The target was a DUF4274 domain-containing protein from Gammaproteobacteria.

Target sequence: MATDTEILADTPSDDLRQLALTYNWDDGFSFPTRIADHPNCDLAVALELFWLANSDAVYLGDSHKTSYNTFSQTLANRILNNHYSIGSGSFELPLTKVQVYNFRQRGLPDIFPTNINGVQA

Starting minibinder sequence: MSRLLREKSADYSPEAIAKLEEIDRKREEMIKNGVTEEELDKLWDLYQELEPLLSEGDELNARREYFIFASRVRRRMR

Predicted complex (target, then binder):
């Protein structure tokens, strides 16, 4: 079961991404913060977390909820300041071209609606 | 059927229940009939209408449901 997987110092980026995708957000933001702080959290994992945590709405000022506001603002700022690098993880944006256009027209920076192809060693 | 609807429907407003049912029908239709970019747009819009009707954790869990579904169907489109 995915619930038996723990975050270790060497947990790979693909495993971090799967943990984000199986996480029950009723449990708060401590676990997603551990993912976002992990040394193997690459840009692909960070972007996955950005979209999962409604950070697009937080960045654009549409969110009313304060607890993910802090997580999402911190994550967005890290992404914008190049905190995360392209690693082995991949991120496929689940948005259409029309949706991406609409986000860009509203002022969402281009780095957020971006596909990431991971690099292999 | 959405896990949110099966497990938590007693906690939701009639508007949230109606939207979840609409989303379930749309997802079933897309699975049966195939998926286009236009249909993904419509599904995204439905989830955007749902999110403010839910609690904080359920809002993010619904967004996770969309991403898992969209990722699965995009692989089939390729």
């Amino acid at each position: 079961m995915a619930t038996d997987t723990e975050i270790l110092a060497d947990t790979p980026s693909d495993d971090l991404r799967q943990l984000a995708l199986t996480y029950n957000w009723d449990d708060g933001f401590s676990f997603p913060t551990r993912i976002a702080d992990h040394p193997n959290c690459d840009l692909a994992v960070a972007l996955e977390l950005f979209w999962l945590a409604n950070s697009d709405a937080v960045y654009l000022g549409d969110s009313h909820k304060t607890s993910y506001n802090t997580f999402s603002q911190t994550l967005a700022n890290r992404i914008l300041n190049n905190h995360y690098s392209i690693g082995s993880g991949s991120f496929e944006l689940p948005l259409t071209k029309v949706q991406v256009y609409n986000f860009r027209q509203r002022g969402l920076p281009d780095i957020f609606p971006t596909n990431i192809n991971g690099v292999q060693a | 059927m959405s896990r949110l609807l099966r497990e938590k429907s007693a906690d939701y407003s009639p508007e949230a229940i109606a939207k979840l049912e609409e989303i379930d029908r749309k997802r079933e239709e897309m699975i049966k009939n195939g998926v286009t970019e236009e249909e993904l747009d419509k599904l995204w819009d439905l989830y955007q209408e749902l999110e403010p009707l839910l609690s904080e954790g359920d809002e993010l869990n619904a967004r996770r449901e969309y991403f898992i579904f969209a990722s699965r169907v995009r692989r089939r489109m390729r």

All structures and binding outcomes described here were computed, not measured.

## Design 1: R63->K

The binder substitution R63->K made no appreciable predicted difference. On helix 4, arginine had formed a salt bridge with target D56 and hydrogen bonds to target N54 and the W51 backbone. Lysine gave up W51 and a contact with L52 as the pose shifted, but retained D56 and N54, which apparently sufficed. The starting design remained the template, the best design so far and the basis for further substitutions.

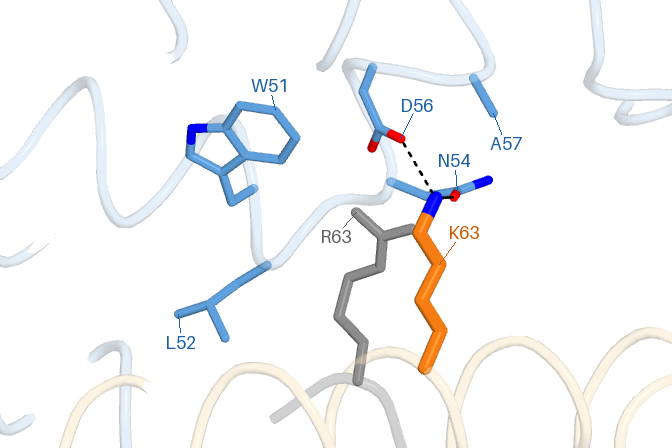
R63->K beside target W51, L52, N54, D56 and A57, with the old side chain gray, the new one orange and target residues blue. These views use one predicted model apiece and draw its polar contacts as dashes; some don't hold up in repeat predictions, and the text doesn't count them.

## Design 2: L54->I

With L54->I, in the loop before binder helix 4, the design underperformed in silico. The leucine's backbone had hydrogen-bonded to target K65, whereas isoleucine made no lasting contact. The pose shifted, and binder W44 lost target L95 and F103. Isoleucine branches nearer the backbone, which may have disturbed the loop. The template kept leucine.

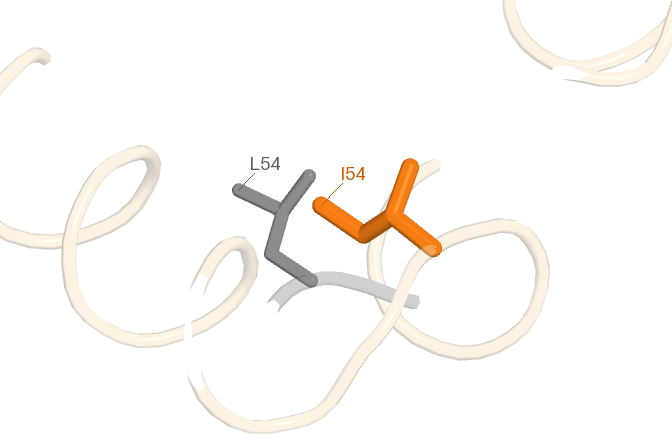
L54->I, with no target residue near enough to be drawn.

## Design 3: D41->M, N61->V, R64->F

The predicted effect of D41->M on binder helix 3, with N61->V and R64->F on helix 4, was strongly negative. The original residues had hydrogen-bonded to target T96 and Q99 and along the stretch from T22 to W25. Hydrophobic side chains could not plausibly replace those bonds, but the variant could not be placed reliably, and no single substitution could be blamed.

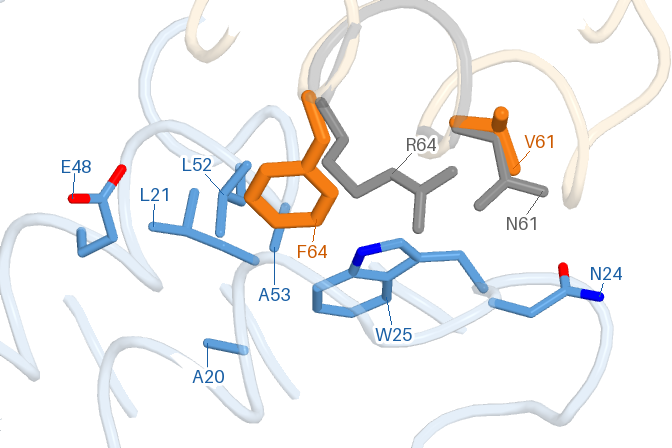
R64->F and N61->V laid onto the template's pose, with target A20, L21, N24, W25, E48, L52 and A53.

## Design 4: N61->T

On its own, N61->T left the prediction essentially unchanged. The binder's asparagine had lain against target N24 and W25 and hydrogen-bonded to both. In a shifted pose, threonine bonded to target D26 instead, and binder R3 and R64 gained salt bridges to that aspartate. These gains may have offset the losses. The substitution was not kept.

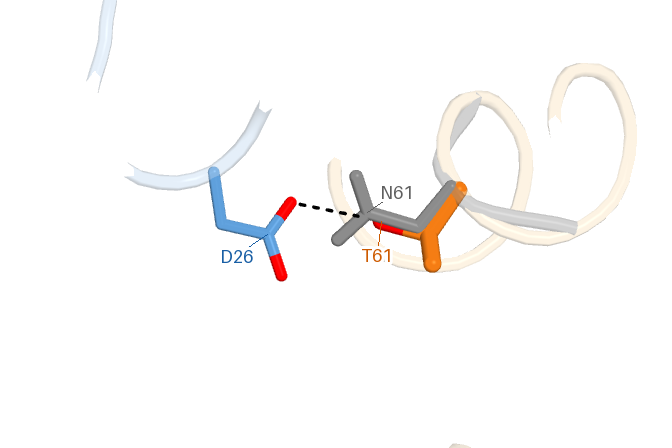
N61->T near target D26, with the old binder laid onto the new pose.

## Design 5: E37->R, R63->K

Pairing E37->R with R63->K gave a design level with the template in silico. On binder helix 3, E37 had rested against target T96; arginine instead reached target E92, P94 and the backbone of L93 and L95. The lysine again held target N54 and D56. However, the pose moved and binder D41 lost its hydrogen bonds, perhaps cancelling any benefit. Neither substitution was retained.

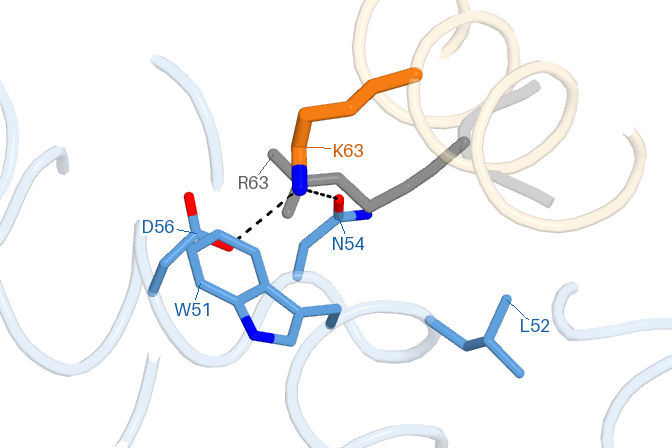
R63->K with target W51, L52, N54 and D56.

## Design 6: R63->N

The design carrying R63->N underperformed in silico by a wide margin. No dependable pose emerged, so its contacts could not be read. Since lysine had been tolerated at this binder position, the likely requirement was a long, positively charged side chain able to reach target D56. Asparagine offered neither the length nor the charge.

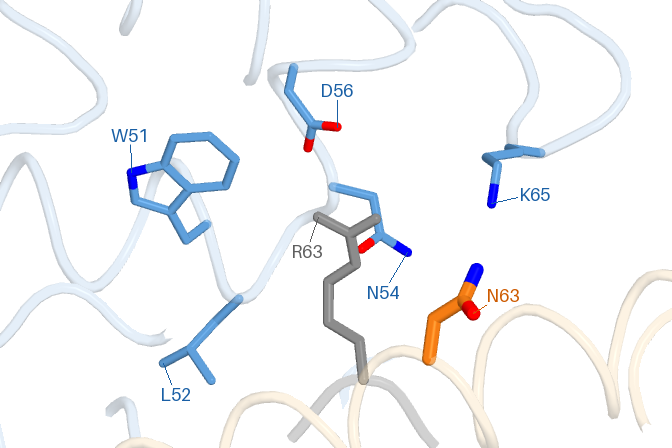
R63->N with target W51, L52, N54, D56 and K65.

## Design 7: E59->N, F67->Q

Together, E59->N and F67->Q on binder helix 4 had a large negative predicted effect. E59 had made polar contacts with target N54, K65 and Y68, while F67 had nestled against target W51, L52 and P94. The variant's placement was uncertain. Putting polar glutamine on that hydrophobic patch was a plausible cause, although it was not tested alone.

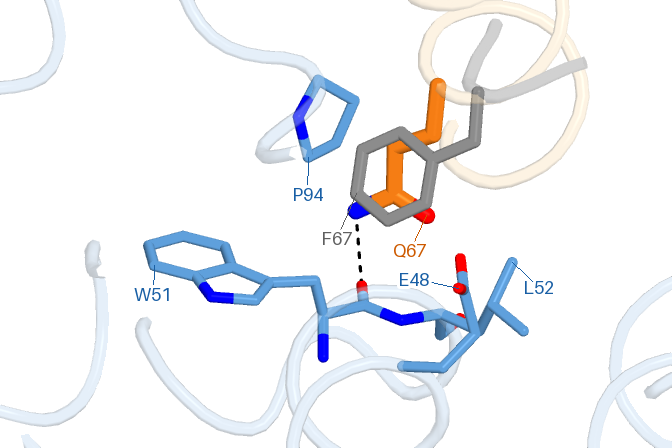
F67->Q with target E48, W51, L52 and P94.

## Design 8: S71->R

With S71->R on binder helix 4, the design outperformed the template in silico. Serine had made no persistent contact. Arginine formed a salt bridge with target E48, hydrogen-bonded to the E92 backbone and lay along E92 and P94, while binder R75 gained a salt bridge to E92. The added reach and charge pairing apparently outweighed the nearby positive charge of target R17. This design became the template.

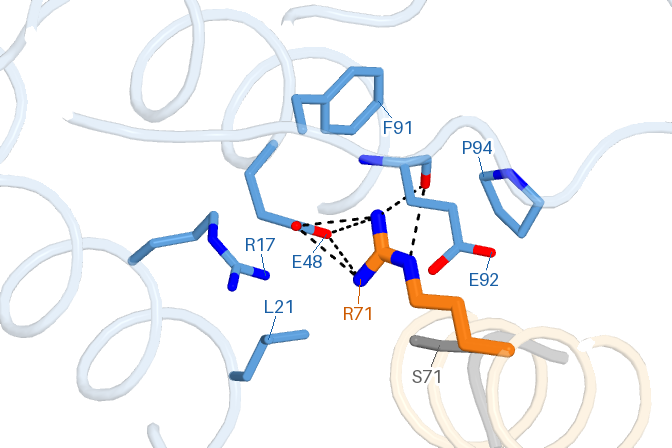
S71->R with target R17, L21, E48, F91, E92 and P94.

## Design 9: D41->G, R63->F

For D41->G combined with R63->F, the predicted effect was strongly negative. Glycine only grazed target T96, losing the aspartate's hydrogen bonds to T96 and Q99. Phenylalanine leaned on target W51 but gave up the polar links to N54 and D56. This fitted a need for positive charge at binder position 63, though glycine might also have loosened helix 3.

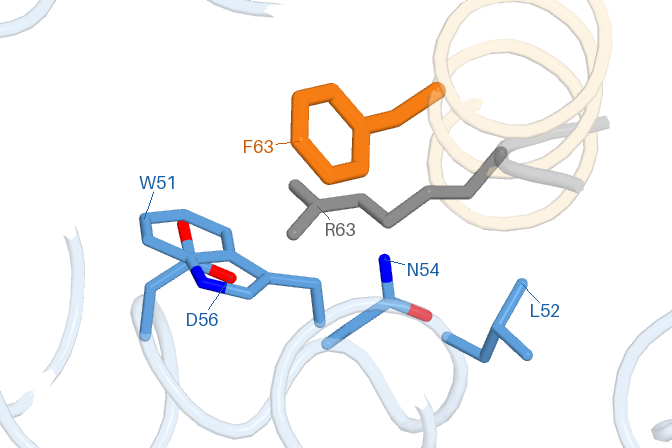
R63->F with target W51, L52, N54 and D56.

## Design 10: K8->T, L60->I, Y66->P

The design combining K8->T, L60->I and Y66->P underperformed badly in silico. K8, on binder helix 1, had paired with target D26. On helix 4, L60 had sat among target W25, F29, A53, N54 and Y68, and Y66 had brushed target P94. No reliable pose was found. Proline may have disrupted the helix, but the lost charge or reshaped hydrophobic side chain could also have contributed.

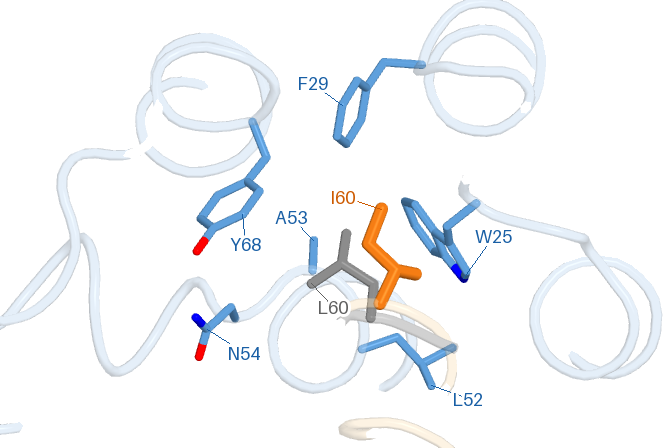
L60->I laid onto the template's pose, with target W25, F29, L52, A53, N54 and Y68.

## Design 11: E59->Y, R64->Q

The predicted effect of E59->Y with R64->Q, both on binder helix 4, was positive. Tyrosine rested against target N54, giving up the glutamate's polar contacts. Glutamine stayed against target L21 and L52 and hydrogen-bonded to the backbone of A20, L21 and Y23, where arginine had used T22 and Y23. Binder E51 also gained hydrogen bonds to target S63 and H64. Either the amide's fit to exposed backbone or the recruitment of E51 could have helped. Both substitutions entered the template.

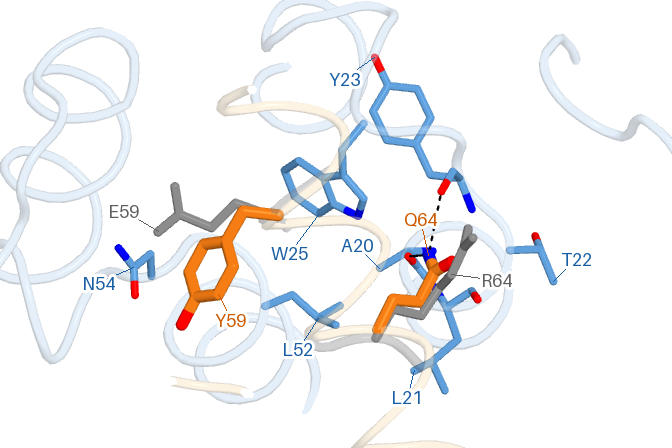
R64->Q and E59->Y with target A20, L21, T22, Y23, W25, L52 and N54.

## Design 12: W44->A, E51->N, Q64->Y

Introducing W44->A, E51->N and Q64->Y had a markedly negative predicted effect. On binder helix 3, alanine scarcely reached target Q99, where tryptophan had covered L95, Q99 and F103. Asparagine bonded only to target K65, abandoning the glutamate's network with N54, S63, H64 and Y68. On helix 4, tyrosine kept target L21 and L52 but lost the backbone bonds to A20 and Y23. The cost of each loss could not be separated.

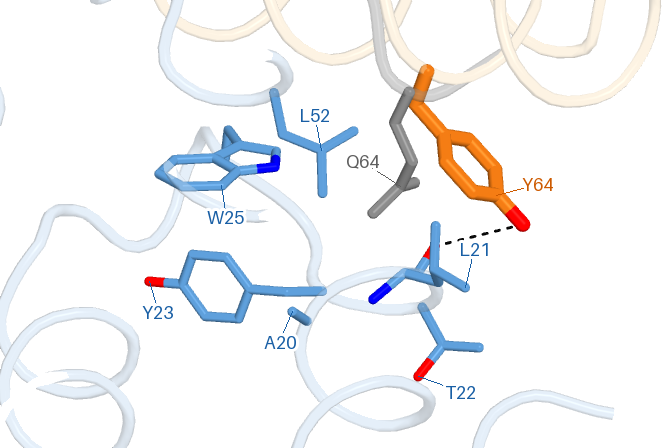
Q64->Y with target A20, L21, T22, Y23, W25 and L52.

## Design 13: R75->K

R75->K, near the end of binder helix 4, was neutral in silico. Neither side chain held a steady contact with the target in this comparison, and the charge was conserved, which probably explained the indifference. The template kept arginine.

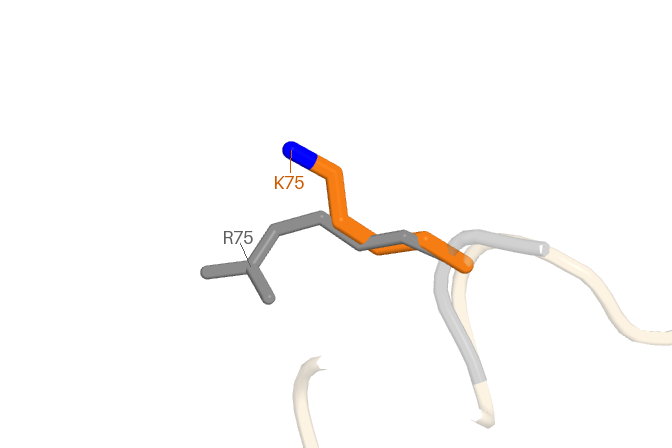
R75->K, with no target residue close enough to be shown.

## Design 14: E56->D, R74->K

A design with E56->D and R74->K on binder helix 4 roughly matched the template in silico. Aspartate stayed against target K65, S67 and Y68 and added a salt bridge to K65. Lysine kept the arginine's hydrogen bond to the target L95 backbone and also reached L93. Binder Y66 lost its hold on target P94, possibly balancing these gains. Neither substitution was carried forward.

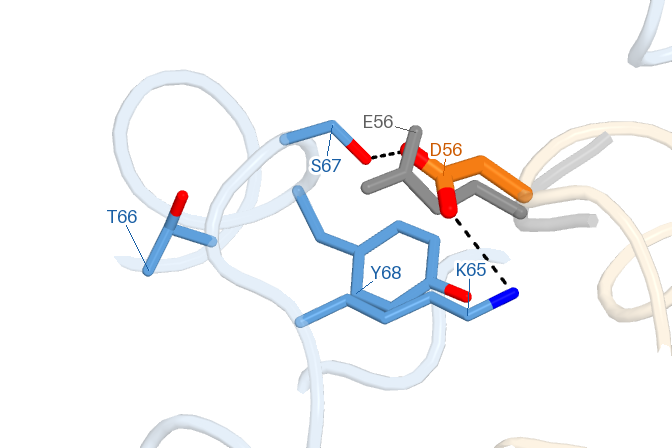
E56->D with target K65, T66, S67 and Y68.

## Design 15: E51->D, R63->K, R71->M

With E51->D, R63->K and R71->M, the binder greatly underperformed in silico. Aspartate kept the glutamate's charge but none of its contacts, suggesting that reach mattered. Methionine touched target L21 in place of the arginine's bonds to target E48 and E92. Lysine still held target N54 and D56 and had been tolerated earlier, so the other substitutions were the likelier causes.

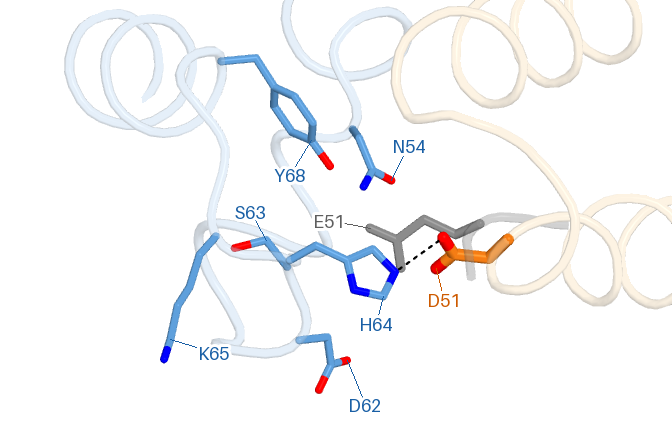
E51->D with target N54, D62, S63, H64, K65 and Y68.

## Design 16: G34->N, D41->N, R74->M

The combination of G34->N, D41->N and R74->M outperformed the template in silico. Binder position 34, in a loop, made no stable contact before or after. N41 hydrogen-bonded to target T96, where the template's aspartate had bonded to Q99. Methionine exchanged the arginine's backbone hydrogen bond for packing against target P94 and L95, a nonpolar surface that plausibly suited it. Binder L40 also met target T96. No substitution could be credited alone, and all three joined the template.

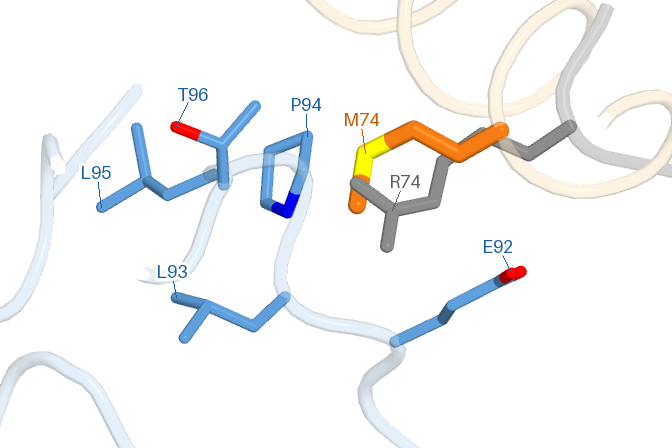
R74->M with target E92, L93, P94, L95 and T96.

## Design 17: R75->Y

The predicted effect of R75->Y was negligible. In this template, the binder's arginine had formed a salt bridge with target E92, whereas tyrosine found no regular partner. That bridge therefore appeared to contribute little, although binder W44 regained target L95 and may have compensated. The substitution was set aside.

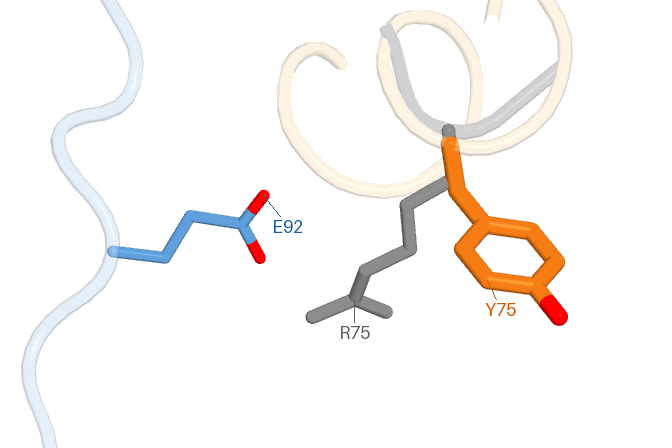
R75->Y beside target E92.

## Design 18: I68->L

Substituting I68->L on binder helix 4 produced no clear change in silico. Leucine settled against target L21, which isoleucine had only skimmed. The closer hydrophobic contact was apparently too modest to matter, and the template kept isoleucine.

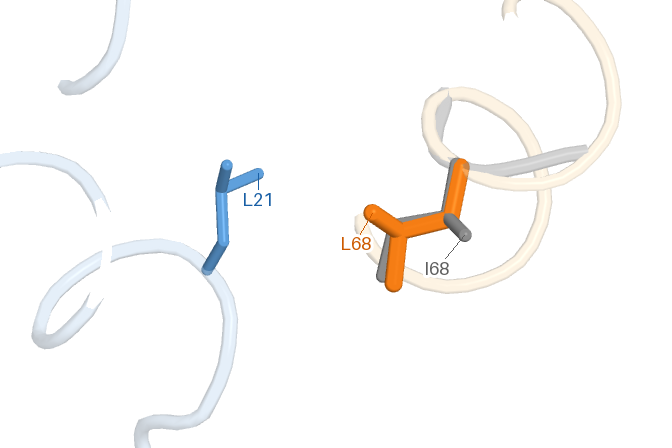
I68->L beside target L21.

## Design 19: Q64->H

The Q64->H design performed on a par with the template in silico. Histidine preserved the packing against target L21 and L52 and the hydrogen bond to the L21 backbone, but lost those to A20 and Y23. Those bonds thus seemed dispensable, hinting that their loss in design 12 had not been the main problem. The binder kept glutamine.

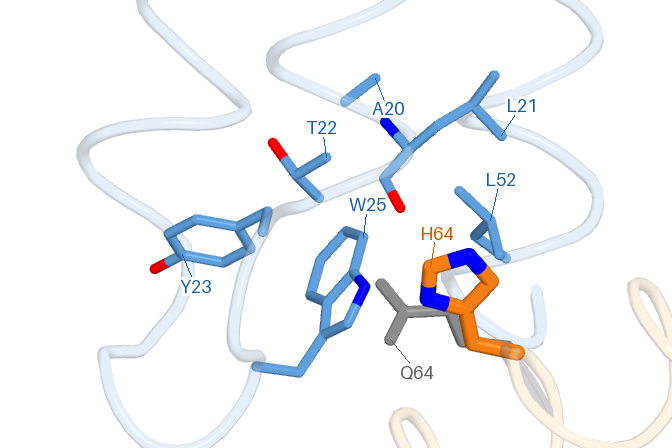
Q64->H with target A20, L21, T22, Y23, W25 and L52.

## What the predictions favored

Design 16 was the best overall and far outperformed the starting design in silico, with a confidently predicted interface. It carried G34->N, D41->N, E59->Y, R64->Q, S71->R and R74->M.

Final sequence: MSRLLREKSADYSPEAIAKLEEIDRKREEMIKNNVTEEELNKLWDLYQELEPLLSEGDYLNARQEYFIFARRVMRRMR

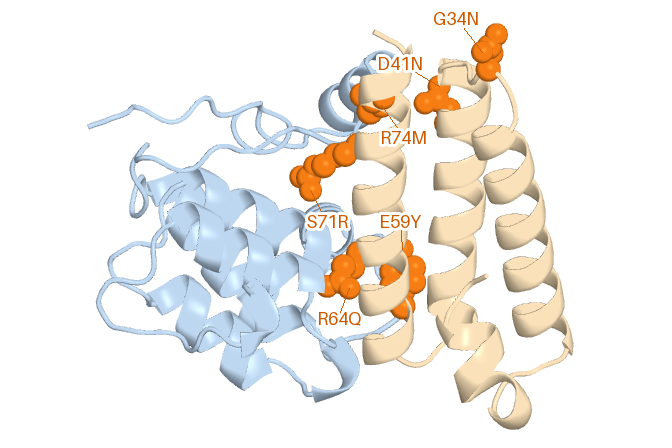
The whole final complex, with the target pale blue, the binder pale orange and side chains that differ from the start as orange spheres.

Binder helix 4 carried most of the modelled interface. The predictions favored long, positive side chains at position 63, facing target D56, and position 71, facing target E48; single substitutions supported both. Hydrophobic residues lay alongside them: binder L60 against target W25, F29, A53 and Y68, binder F67 against target W51, L52 and P94, and binder M74 against target P94 and L95. At binder position 64, glutamine or histidine suited the combination of packing and backbone hydrogen bonding offered by target L21.

On binder helix 3, the favored design placed a hydrogen-bonding side chain at position 41 by target T96, a large aromatic at 44 by target Q99 and F103, and a glutamate at 51 long enough to reach target N54, H64 and Y68. These preferences, like the hydrophobic ones on helix 4, rested on combined substitutions and were less certain.

The predictions argued most directly against asparagine at binder position 63 and isoleucine at 54. They also disfavored designs that replaced several hydrogen-bonding residues with hydrophobic ones, removed the aromatics at 44 or 67, shortened residue 51, or put glycine or proline into the contacting helices. Binder positions 56, 68 and 75 tolerated the substitutions tried, and an added contact did not by itself ensure better predicted binding.